Mutations in a 75-residue minibinder against a MarR family regulator

The target was a MarR family transcriptional regulator from Rhodospirillales.

Target sequence: MADVKGGPNPLFLREEELRQAMELLFFAYRDFTGEPDQILADYGFGRAHHRVIYFVGRNPGITVSELLAILRITKQSLSRVLSQLVADGFITQRPGLRDRRQRLLDLTDKGRELENKLTEQQRVRIARAYRSAGAEAVEGFRTVLINIIDAADRGRFDRPELAGRPAAAKTPPTKTAGRR

Starting binder sequence: SENEATAENFTQILAGYVEMMKEILQEIRDILESGDDSPEARQELRELIEEYNDAKDEYADYAEAFVKFLKRIAQ

Folding the sequences together gives this model.
Amino acid sequence: MADVKGGPNPLFLREEELRQAMELLFFAYRDFTGEPDQILADYGFGRAHHRVIYFVGRNPGITVSELLAILRITKQSLSRVLSQLVADGFITQRPGLRDRRQRLLDLTDKGRELENKLTEQQRVRIARAYRSAGAEAVEGFRTVLINIIDAADRGRFDRPELAGRPAAAKTPPTKTAGRR
Amino acid sequence: SENEATAENFTQILAGYVEMMKEILQEIRDILESGDDSPEARQELRELIEEYNDAKDEYADYAEAFVKFLKRIAQ
Repeated sequence: MADVKGGPNPLFLREEELRQAMELLFFAYRDFTGEPDQILADYGFGRAHHRVIYFVGRNPGITVSELLAILRITKQSLSRVLSQLVADGFITQRPGLRDRRQRLLDLTDKGRELENKLTEQQRVRIARAYRSAGAEAVEGFRTVLINIIDAADRGRFDRPELAGRPAAAKTPPTKTAGRR
Repeated sequence: SENEATAENFTQILAGYVEMMKEILQEIRDILESGDDSPEARQELRELIEEYNDAKDEYADYAEAFVKFLKRIAQ
């Protein structure tokens, strides 16, 4: 990454800090996503199966088209994963009520059990890290990640009930409208 | 049973793809019979062909998975 132009950079924008952030994202993802690998292997599944199970569980009745938009994989790749998950009894697919060409997905009870088993250790790992880091670091982490992901997906993480909370008002913005 | 529910879901899925492919072929036939040779009609034909091919490939994946499921039950 090239140096940021415009004079001296804050320490957190130096090249070394940005590269450490890239490596931290990689190592965190590697370790976080690796925990359920043994469970998945027992079913002949891989991480793609876990991602499908996870997002179907989070979005009951999600269409195949909506799931493709989240996963950004090919239709053929998703079709292979879904057919396996249906065969093993983890997911059902049904037509939409108003549009019979829509393919709606739900986890079965067995699928919900597997999803919980796959994510249990991941939730514990995250909880331990959050406890160690504290609430301010957790908010900072959330802010950074939201600004890294594509804008189209950011609305999935809105906190409408927390927005504008009066007693915990943010520090007043400094001044200049320029800006920004 | 769990196996009966899975088999029923597979048959519904496979039947749905057959119906989808039949509907796409009818739309293609309607354009061809209309005699419309405009660029817009040609574009619609290309889109329908792609939709048909996707349905065909997805059907094949589910059909293969269904055969594997049935073989597992028959063991």

All structures and effects on binding described here are a prediction model's best estimates, and none was measured.

The first round combined N9Y and Y17D. Judged against the parent sequence, initially the starting design, they conferred greatly diminished predicted binding. In the binder's first helix, Asn9 had rested on target Thr92 and hydrogen-bonded to the backbone of Gln93, while Tyr17 had packed and hydrogen-bonded against target Arg103. The variant could not be placed reliably on the target, so its contacts were unknown, and it was dropped.

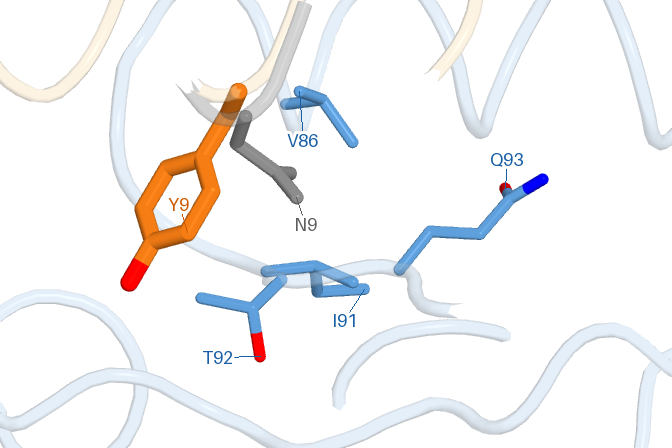
N9Y near target Val86, Ile91, Thr92 and Gln93, with the old side chain gray, the new one orange and target residues blue. Here and below, any dashes link polar atoms that lie close in one sampled model; only those that persist from model to model count as bonds in the text.

In round two, N9D, I24M and A65G together hurt predicted binding badly and left the complex uncertain. Binder Ile24 had only grazed target Arg101, while Ala65, in the second helix, had lain against target Ser83. Aspartate lacks asparagine's hydrogen-bond donor, and glycine tends to weaken helices, so either could have contributed. The parent sequence was kept.

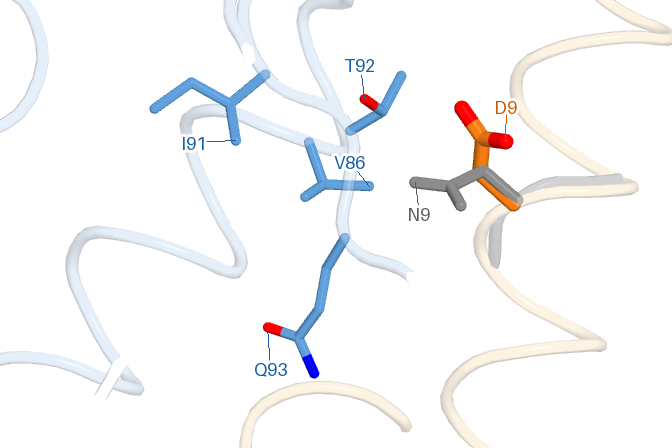
N9D beside target Thr92 and Gln93.

When introduced in round three, N9Q, I13M and Y17R severely impaired predicted binding and were discarded. Binder Ile13 had packed on target Val86 and Gln93, between the contacts made by Asn9 and Tyr17. Three successive turns of the helix thus received longer or more flexible side chains. Without a dependable model of the complex, no single mutation could be blamed.

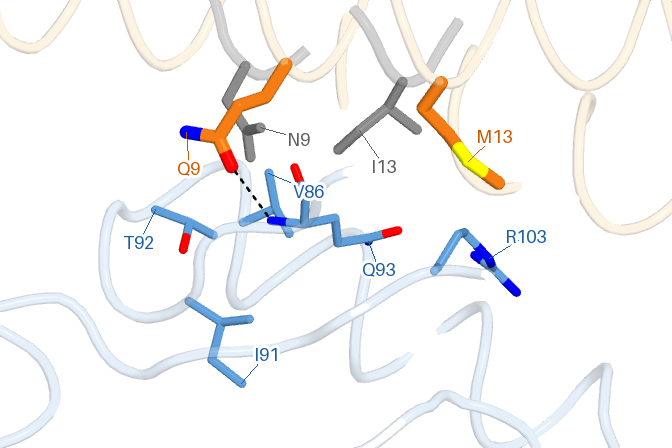
N9Q and I13M with target Val86, Thr92, Gln93 and Arg103.

Round four's E51F, E58R and A65V conferred much weaker predicted binding than the parent sequence, which stayed in place. Binder Glu51 had scarcely reached target Arg101, but Glu58 had formed a salt bridge with target Arg103. No convincing binding mode emerged. Reversing the charge at position 58 may have turned attraction into repulsion, though the extra bulk at 51 and 65 was not tested separately.

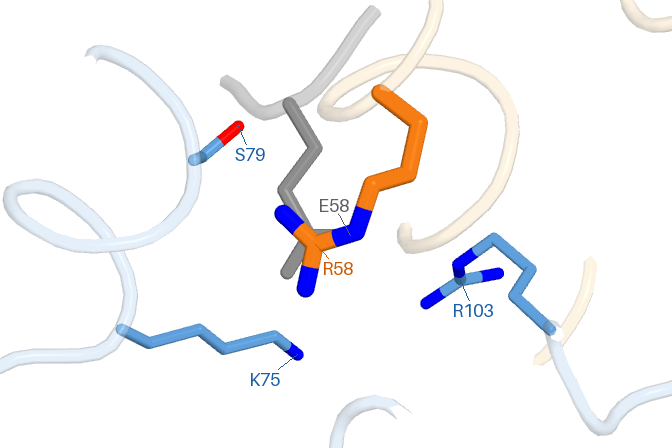
E58R near target Lys75, Ser79 and Arg103.

The Y17W, Y62R and R72F mutations of round five hurt predicted binding sharply and were not kept. Binder Tyr62 had packed on target Leu82 and Ser83 and hydrogen-bonded to Gln93. Binder Arg72 had bonded to the backbone of target Ala87 and paired with Asp88. The variant's placement was unreliable, but a charged residue facing Leu82 seemed a poor match, and phenylalanine could not replace arginine's polar bonds.

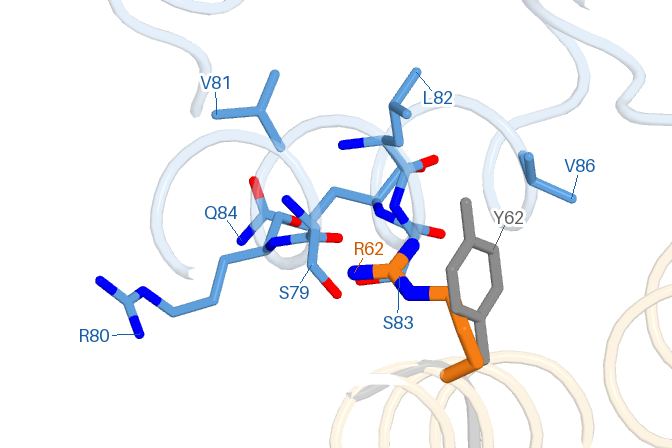
Y62R laid onto the earlier design's pose, near target Leu82, Ser83 and Val86.

Introduced together in round six, T6I, G16D and Y62F improved predicted binding, and this variant became the parent sequence. Binder Ile6 kept threonine's contact with target Ala87 and extended to Gly89. Asp16 reached target Pro95, where glycine had made no steady contact. Phe62 gave up the hydrogen bond to target Gln93 but added Val86 to its packing on Leu82 and Ser83. Meanwhile, binder Tyr17 switched its hydrogen bond from Arg103 to Gln93. Broader nonpolar packing, with Gln93 still partnered, plausibly explained the gain, although the credit could not be divided among the mutations.

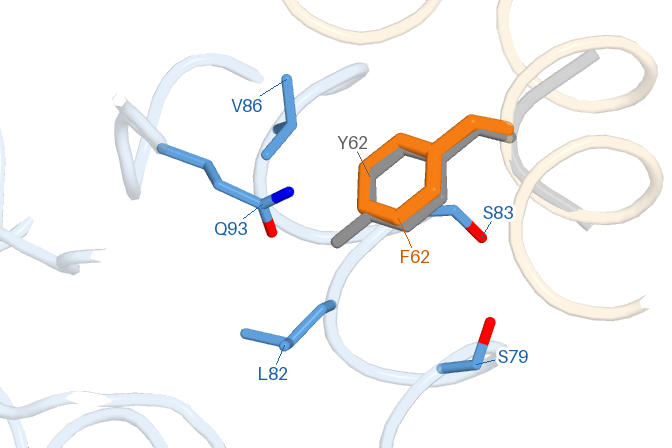
Y62F among target Leu82, Ser83, Val86 and Gln93.

Against this new parent sequence, round seven's N9S, I13M and F62Y conferred diminished predicted binding and were dropped. Binder Ser9, apparently too short, lost asparagine's hold on target Thr92 and the Gln93 backbone and only brushed Val86. Met13 packed on target Val86 and Gln93 just as isoleucine had. Tyr62 regained its hydrogen bond to Gln93 but left Leu82. The lost contacts pointed toward positions 9 and 62.

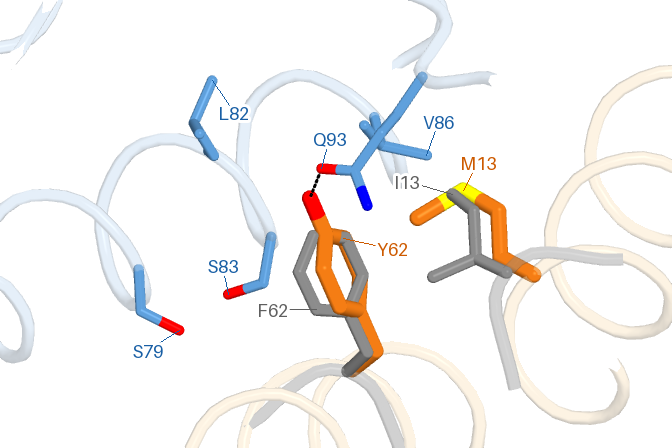
F62Y and I13M with target Leu82, Ser83, Val86 and Gln93.

In round eight, Y17F and E58K hurt predicted binding greatly, and neither was retained. Binder Phe17 still lay against target Arg103 but had no hydroxyl to offer Gln93. Lys58 lost glutamate's salt bridge with Arg103 and made only glancing contact with target Ser79. One turn away, binder Asp54 also lost its packing and salt bridge with target Lys75. A positive charge probably suited this basic patch poorly.

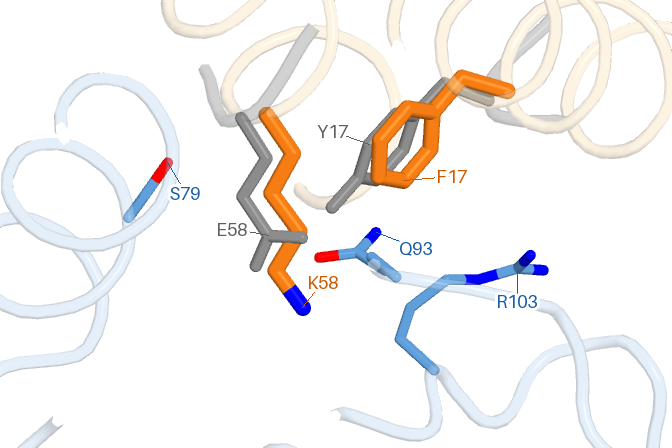
Y17F and E58K near target Ser79, Gln93 and Arg103.

When introduced in round nine, F10L and T11I improved predicted binding and were carried forward into the parent sequence. Binder Leu10 packed on target Val86 and Ala87, as phenylalanine had, and neither threonine nor isoleucine at position 11 touched the target steadily. The contacts therefore did not explain the gain. Leucine may have fitted that small nonpolar surface better, or Ile11 may have steadied the binder's own fold.

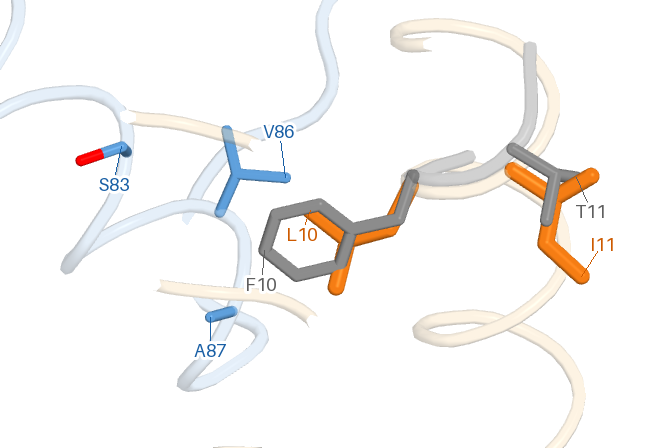
F10L and T11I near target Ser83, Val86 and Ala87.

Judged against that parent sequence, round ten's L10R, D57Y and E58Q conferred far poorer predicted binding and were discarded. Binder Asp57 had only skimmed target Ser79. The other mutations put a charge where Leu10 had covered target Val86 and Ala87, and removed the charge that paired with target Arg103. Either could have been costly, but the modelled complex was too uncertain to tell.

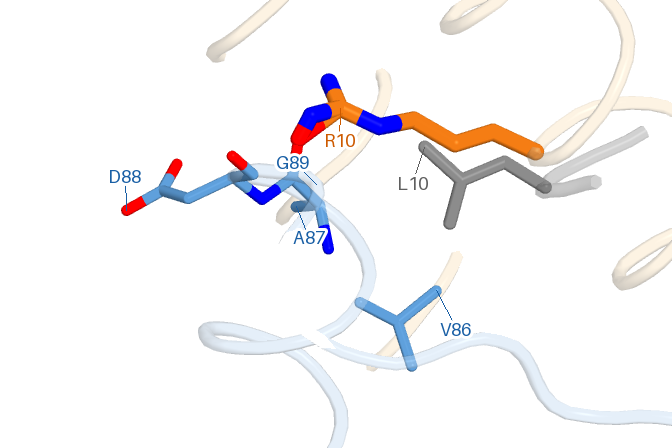
L10R beside target Val86, Ala87, Asp88 and Gly89.

The E51D and R72K mutations of round eleven were about neutral for predicted binding, so the parent sequence stood. Binder Glu51 had by now formed salt bridges with target Arg101 and Arg180, whereas the shorter aspartate hardly reached Arg101. Lys72 lost arginine's bond to the target Ala87 backbone and its salt bridge with Asp88. These links, at opposite ends of the interface, seemed to add little, perhaps because exposed charges are nearly as well satisfied by water.

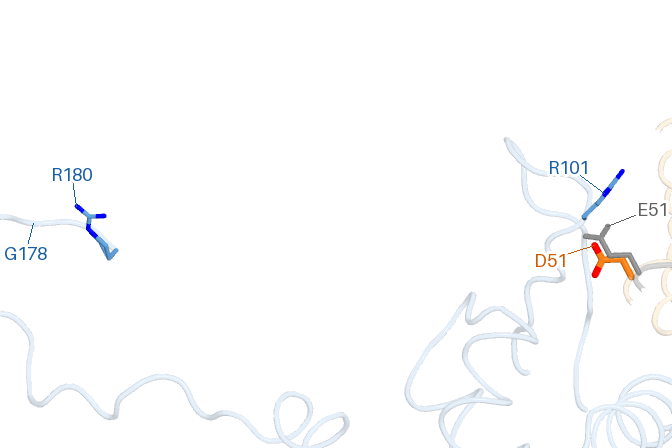
E51D near target Arg101, Gly178 and Arg180.

Introduced in round twelve, I13M and D61Y had essentially no effect on predicted binding and were not adopted. Binder Met13 took over isoleucine's packing on target Gln93. Tyr61 still lay on target Ser79 and Arg80, but without aspartate's hydrogen bond to the former or salt bridge to the latter. Binder Glu64 also lost its pairing with Arg80, and Asn9 its bond to the Gln93 backbone, while Glu2 gained packing on target Lys110. The ring's larger surface may have offset the polar losses.

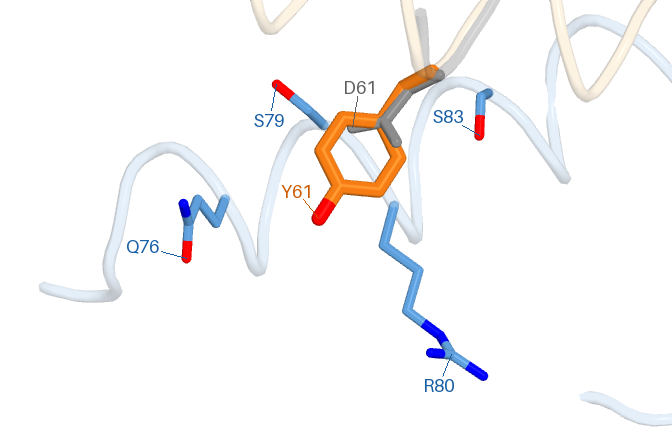
D61Y with target Gln76, Ser79, Arg80 and Ser83.

In round thirteen, Y17R and I24A conferred no appreciable change in predicted binding, and the parent sequence remained. Binder Arg17 lost tyrosine's hydrogen bond to target Gln93 but still packed on Arg103, despite their like charges. Ala24 gave up a marginal contact with target Arg101. Binder Asp16, Met20 and Asp61 also lost interactions with target Pro95, Arg101 and Arg80, respectively. The contacts did not account for this tolerance, but it suggested that Y17R alone had not caused the decline in round three.

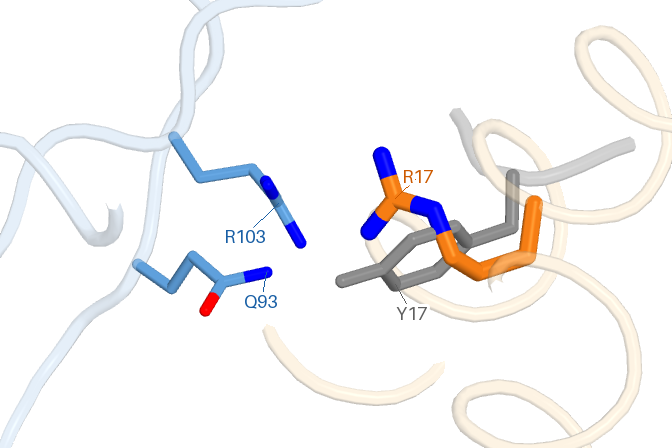
Y17R beside target Gln93 and Arg103.

The L10H, M20Q and E23K mutations in round fourteen hurt predicted binding and were dropped. Binder His10 still touched target Val86 and Ala87, though with a more polar side chain. Gln20 lost methionine's packing on target Arg101, and Lys23 lost glutamate's salt bridge with Arg100. Binder Asp16 came away from target Pro95, and Tyr17 from Gln93 and Arg103, suggesting that the middle of the first helix had loosened.

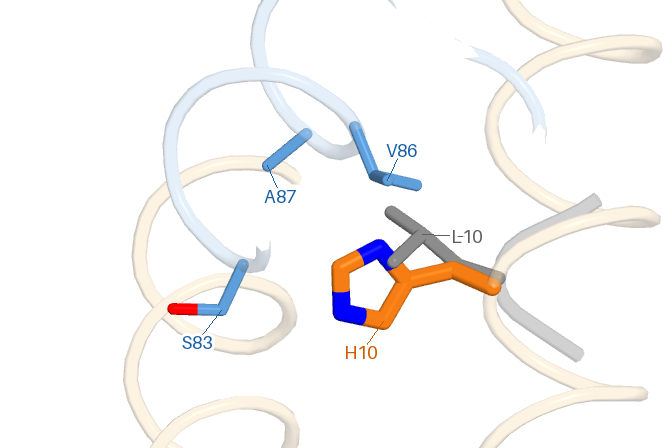
L10H near target Ser83, Val86 and Ala87.

When introduced in round fifteen, I6L, E27D and E58H strongly impaired predicted binding and were not kept. Binder Leu6 preserved the packing on target Ala87 and Gly89, and Asp27 the salt bridge with Arg101. His58 hydrogen-bonded to target Ser79 and Arg103 and packed on Ser79, but the salt bridge was gone. Binder Asn9 and Leu10 also slipped off target Thr92 and Val86. As in every other variant at position 58, losing glutamate accompanied a large decline, so hydrogen bonds probably could not substitute for its charge.

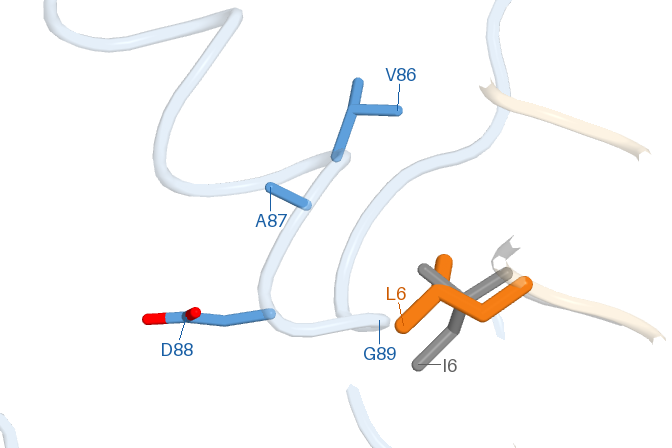
I6L beside target Val86, Ala87, Asp88 and Gly89.

Relative to the parent sequence, round sixteen's N9H and I13Q conferred no real change in predicted binding and were not adopted. Binder His9 kept asparagine's contact with target Thr92 and its hydrogen bond to the Gln93 backbone, and added packing on Gln93. Gln13 lay on Gln93 as isoleucine had. Binder Ile24 and Glu58 gained packing on target Arg101 and Arg103. Histidine can place a nitrogen at about the same reach as asparagine, which may explain why it was tolerated.

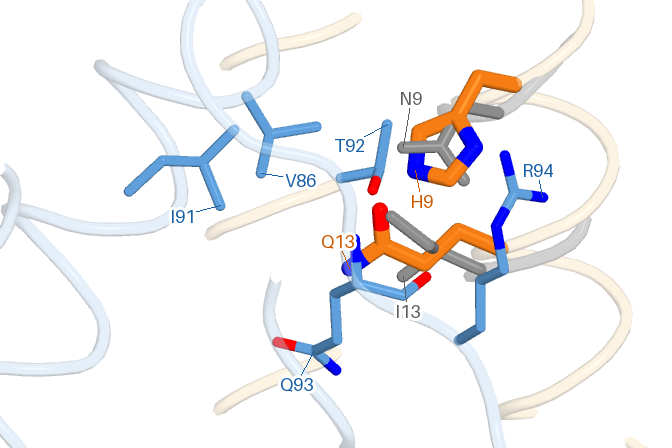
N9H and I13Q near target Val86, Thr92 and Gln93.

In round seventeen, M20E and F62Y hurt predicted binding greatly and were discarded. Binder Glu20 kept methionine's packing on target Arg101 and added a salt bridge with Arg103, while Asp16 traded target Pro95 for a salt bridge with Arg100. Tyr62 retained its packing on target Leu82, Ser83 and Val86 and hydrogen-bonded to Gln93, but binder Tyr17 lost its own bond to Gln93, and Glu64 its pairing with target Arg80. The tyrosines may have competed for Gln93, though the contacts did not fully explain so large a drop.

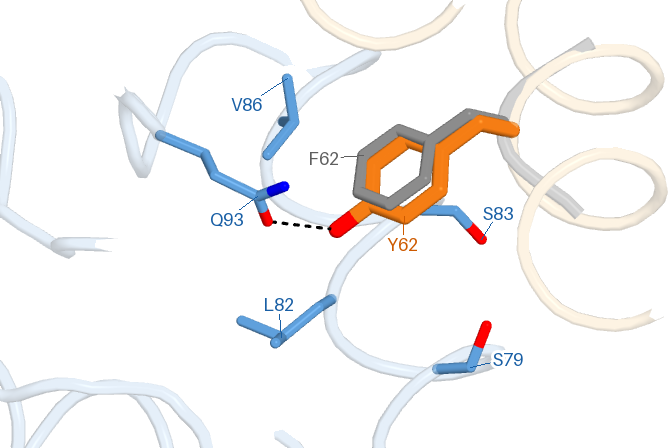
F62Y among target Leu82, Ser83, Val86 and Gln93.

The best design overall was the round nine variant, carrying T6I, F10L, T11I, G16D and Y62F. It was predicted to bind far better than the starting design, with a confidently modelled interface.

Final binder sequence: SENEAIAENLIQILADYVEMMKEILQEIRDILESGDDSPEARQELRELIEEYNDAKDEYADFAEAFVKFLKRIAQ

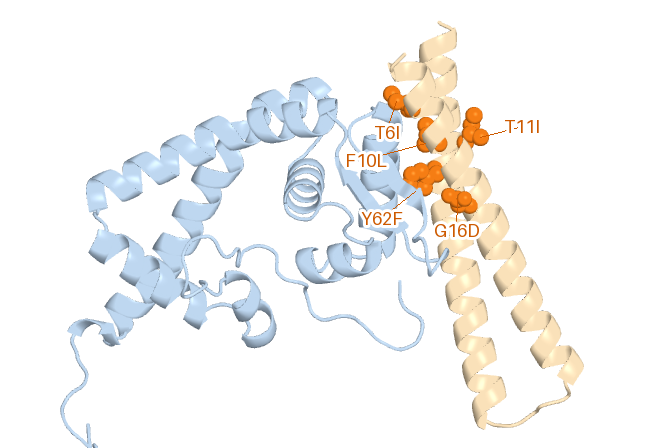
The whole final complex, with the target pale blue, the binder pale orange and side chains that differ from the start as orange spheres.

The predictions favored nonpolar side chains over the target patch formed by Leu82, Val86, Ala87 and Gly89, supplied by binder Ile6, Leu10 and Phe62, with a small Ala65 against target Ser83. Variants with arginine or histidine at position 10, or arginine or restored tyrosine at 62, all fared worse. Along the target strand, they favored asparagine or histidine at binder position 9, able to bond to the Gln93 backbone. Tyr17 bridged target Gln93 and Arg103 but was not indispensable, and Asp16 and Met20 rested on target Pro95 and Arg101.

Toward the target's basic patch, the predictions favored acidic residues, above all binder Glu58 opposite Arg103, supported by Glu23, Glu27 and Asp54 facing Arg100, Arg101 and Lys75. Neutral or positive residues at 58 looked the clearest thing to avoid, yet an added salt bridge from position 20 came with no predicted benefit. Binder positions 13, 24, 51, 61 and 72 tolerated some substitution. Because every round combined mutations, these preferences remained inferences about individual positions.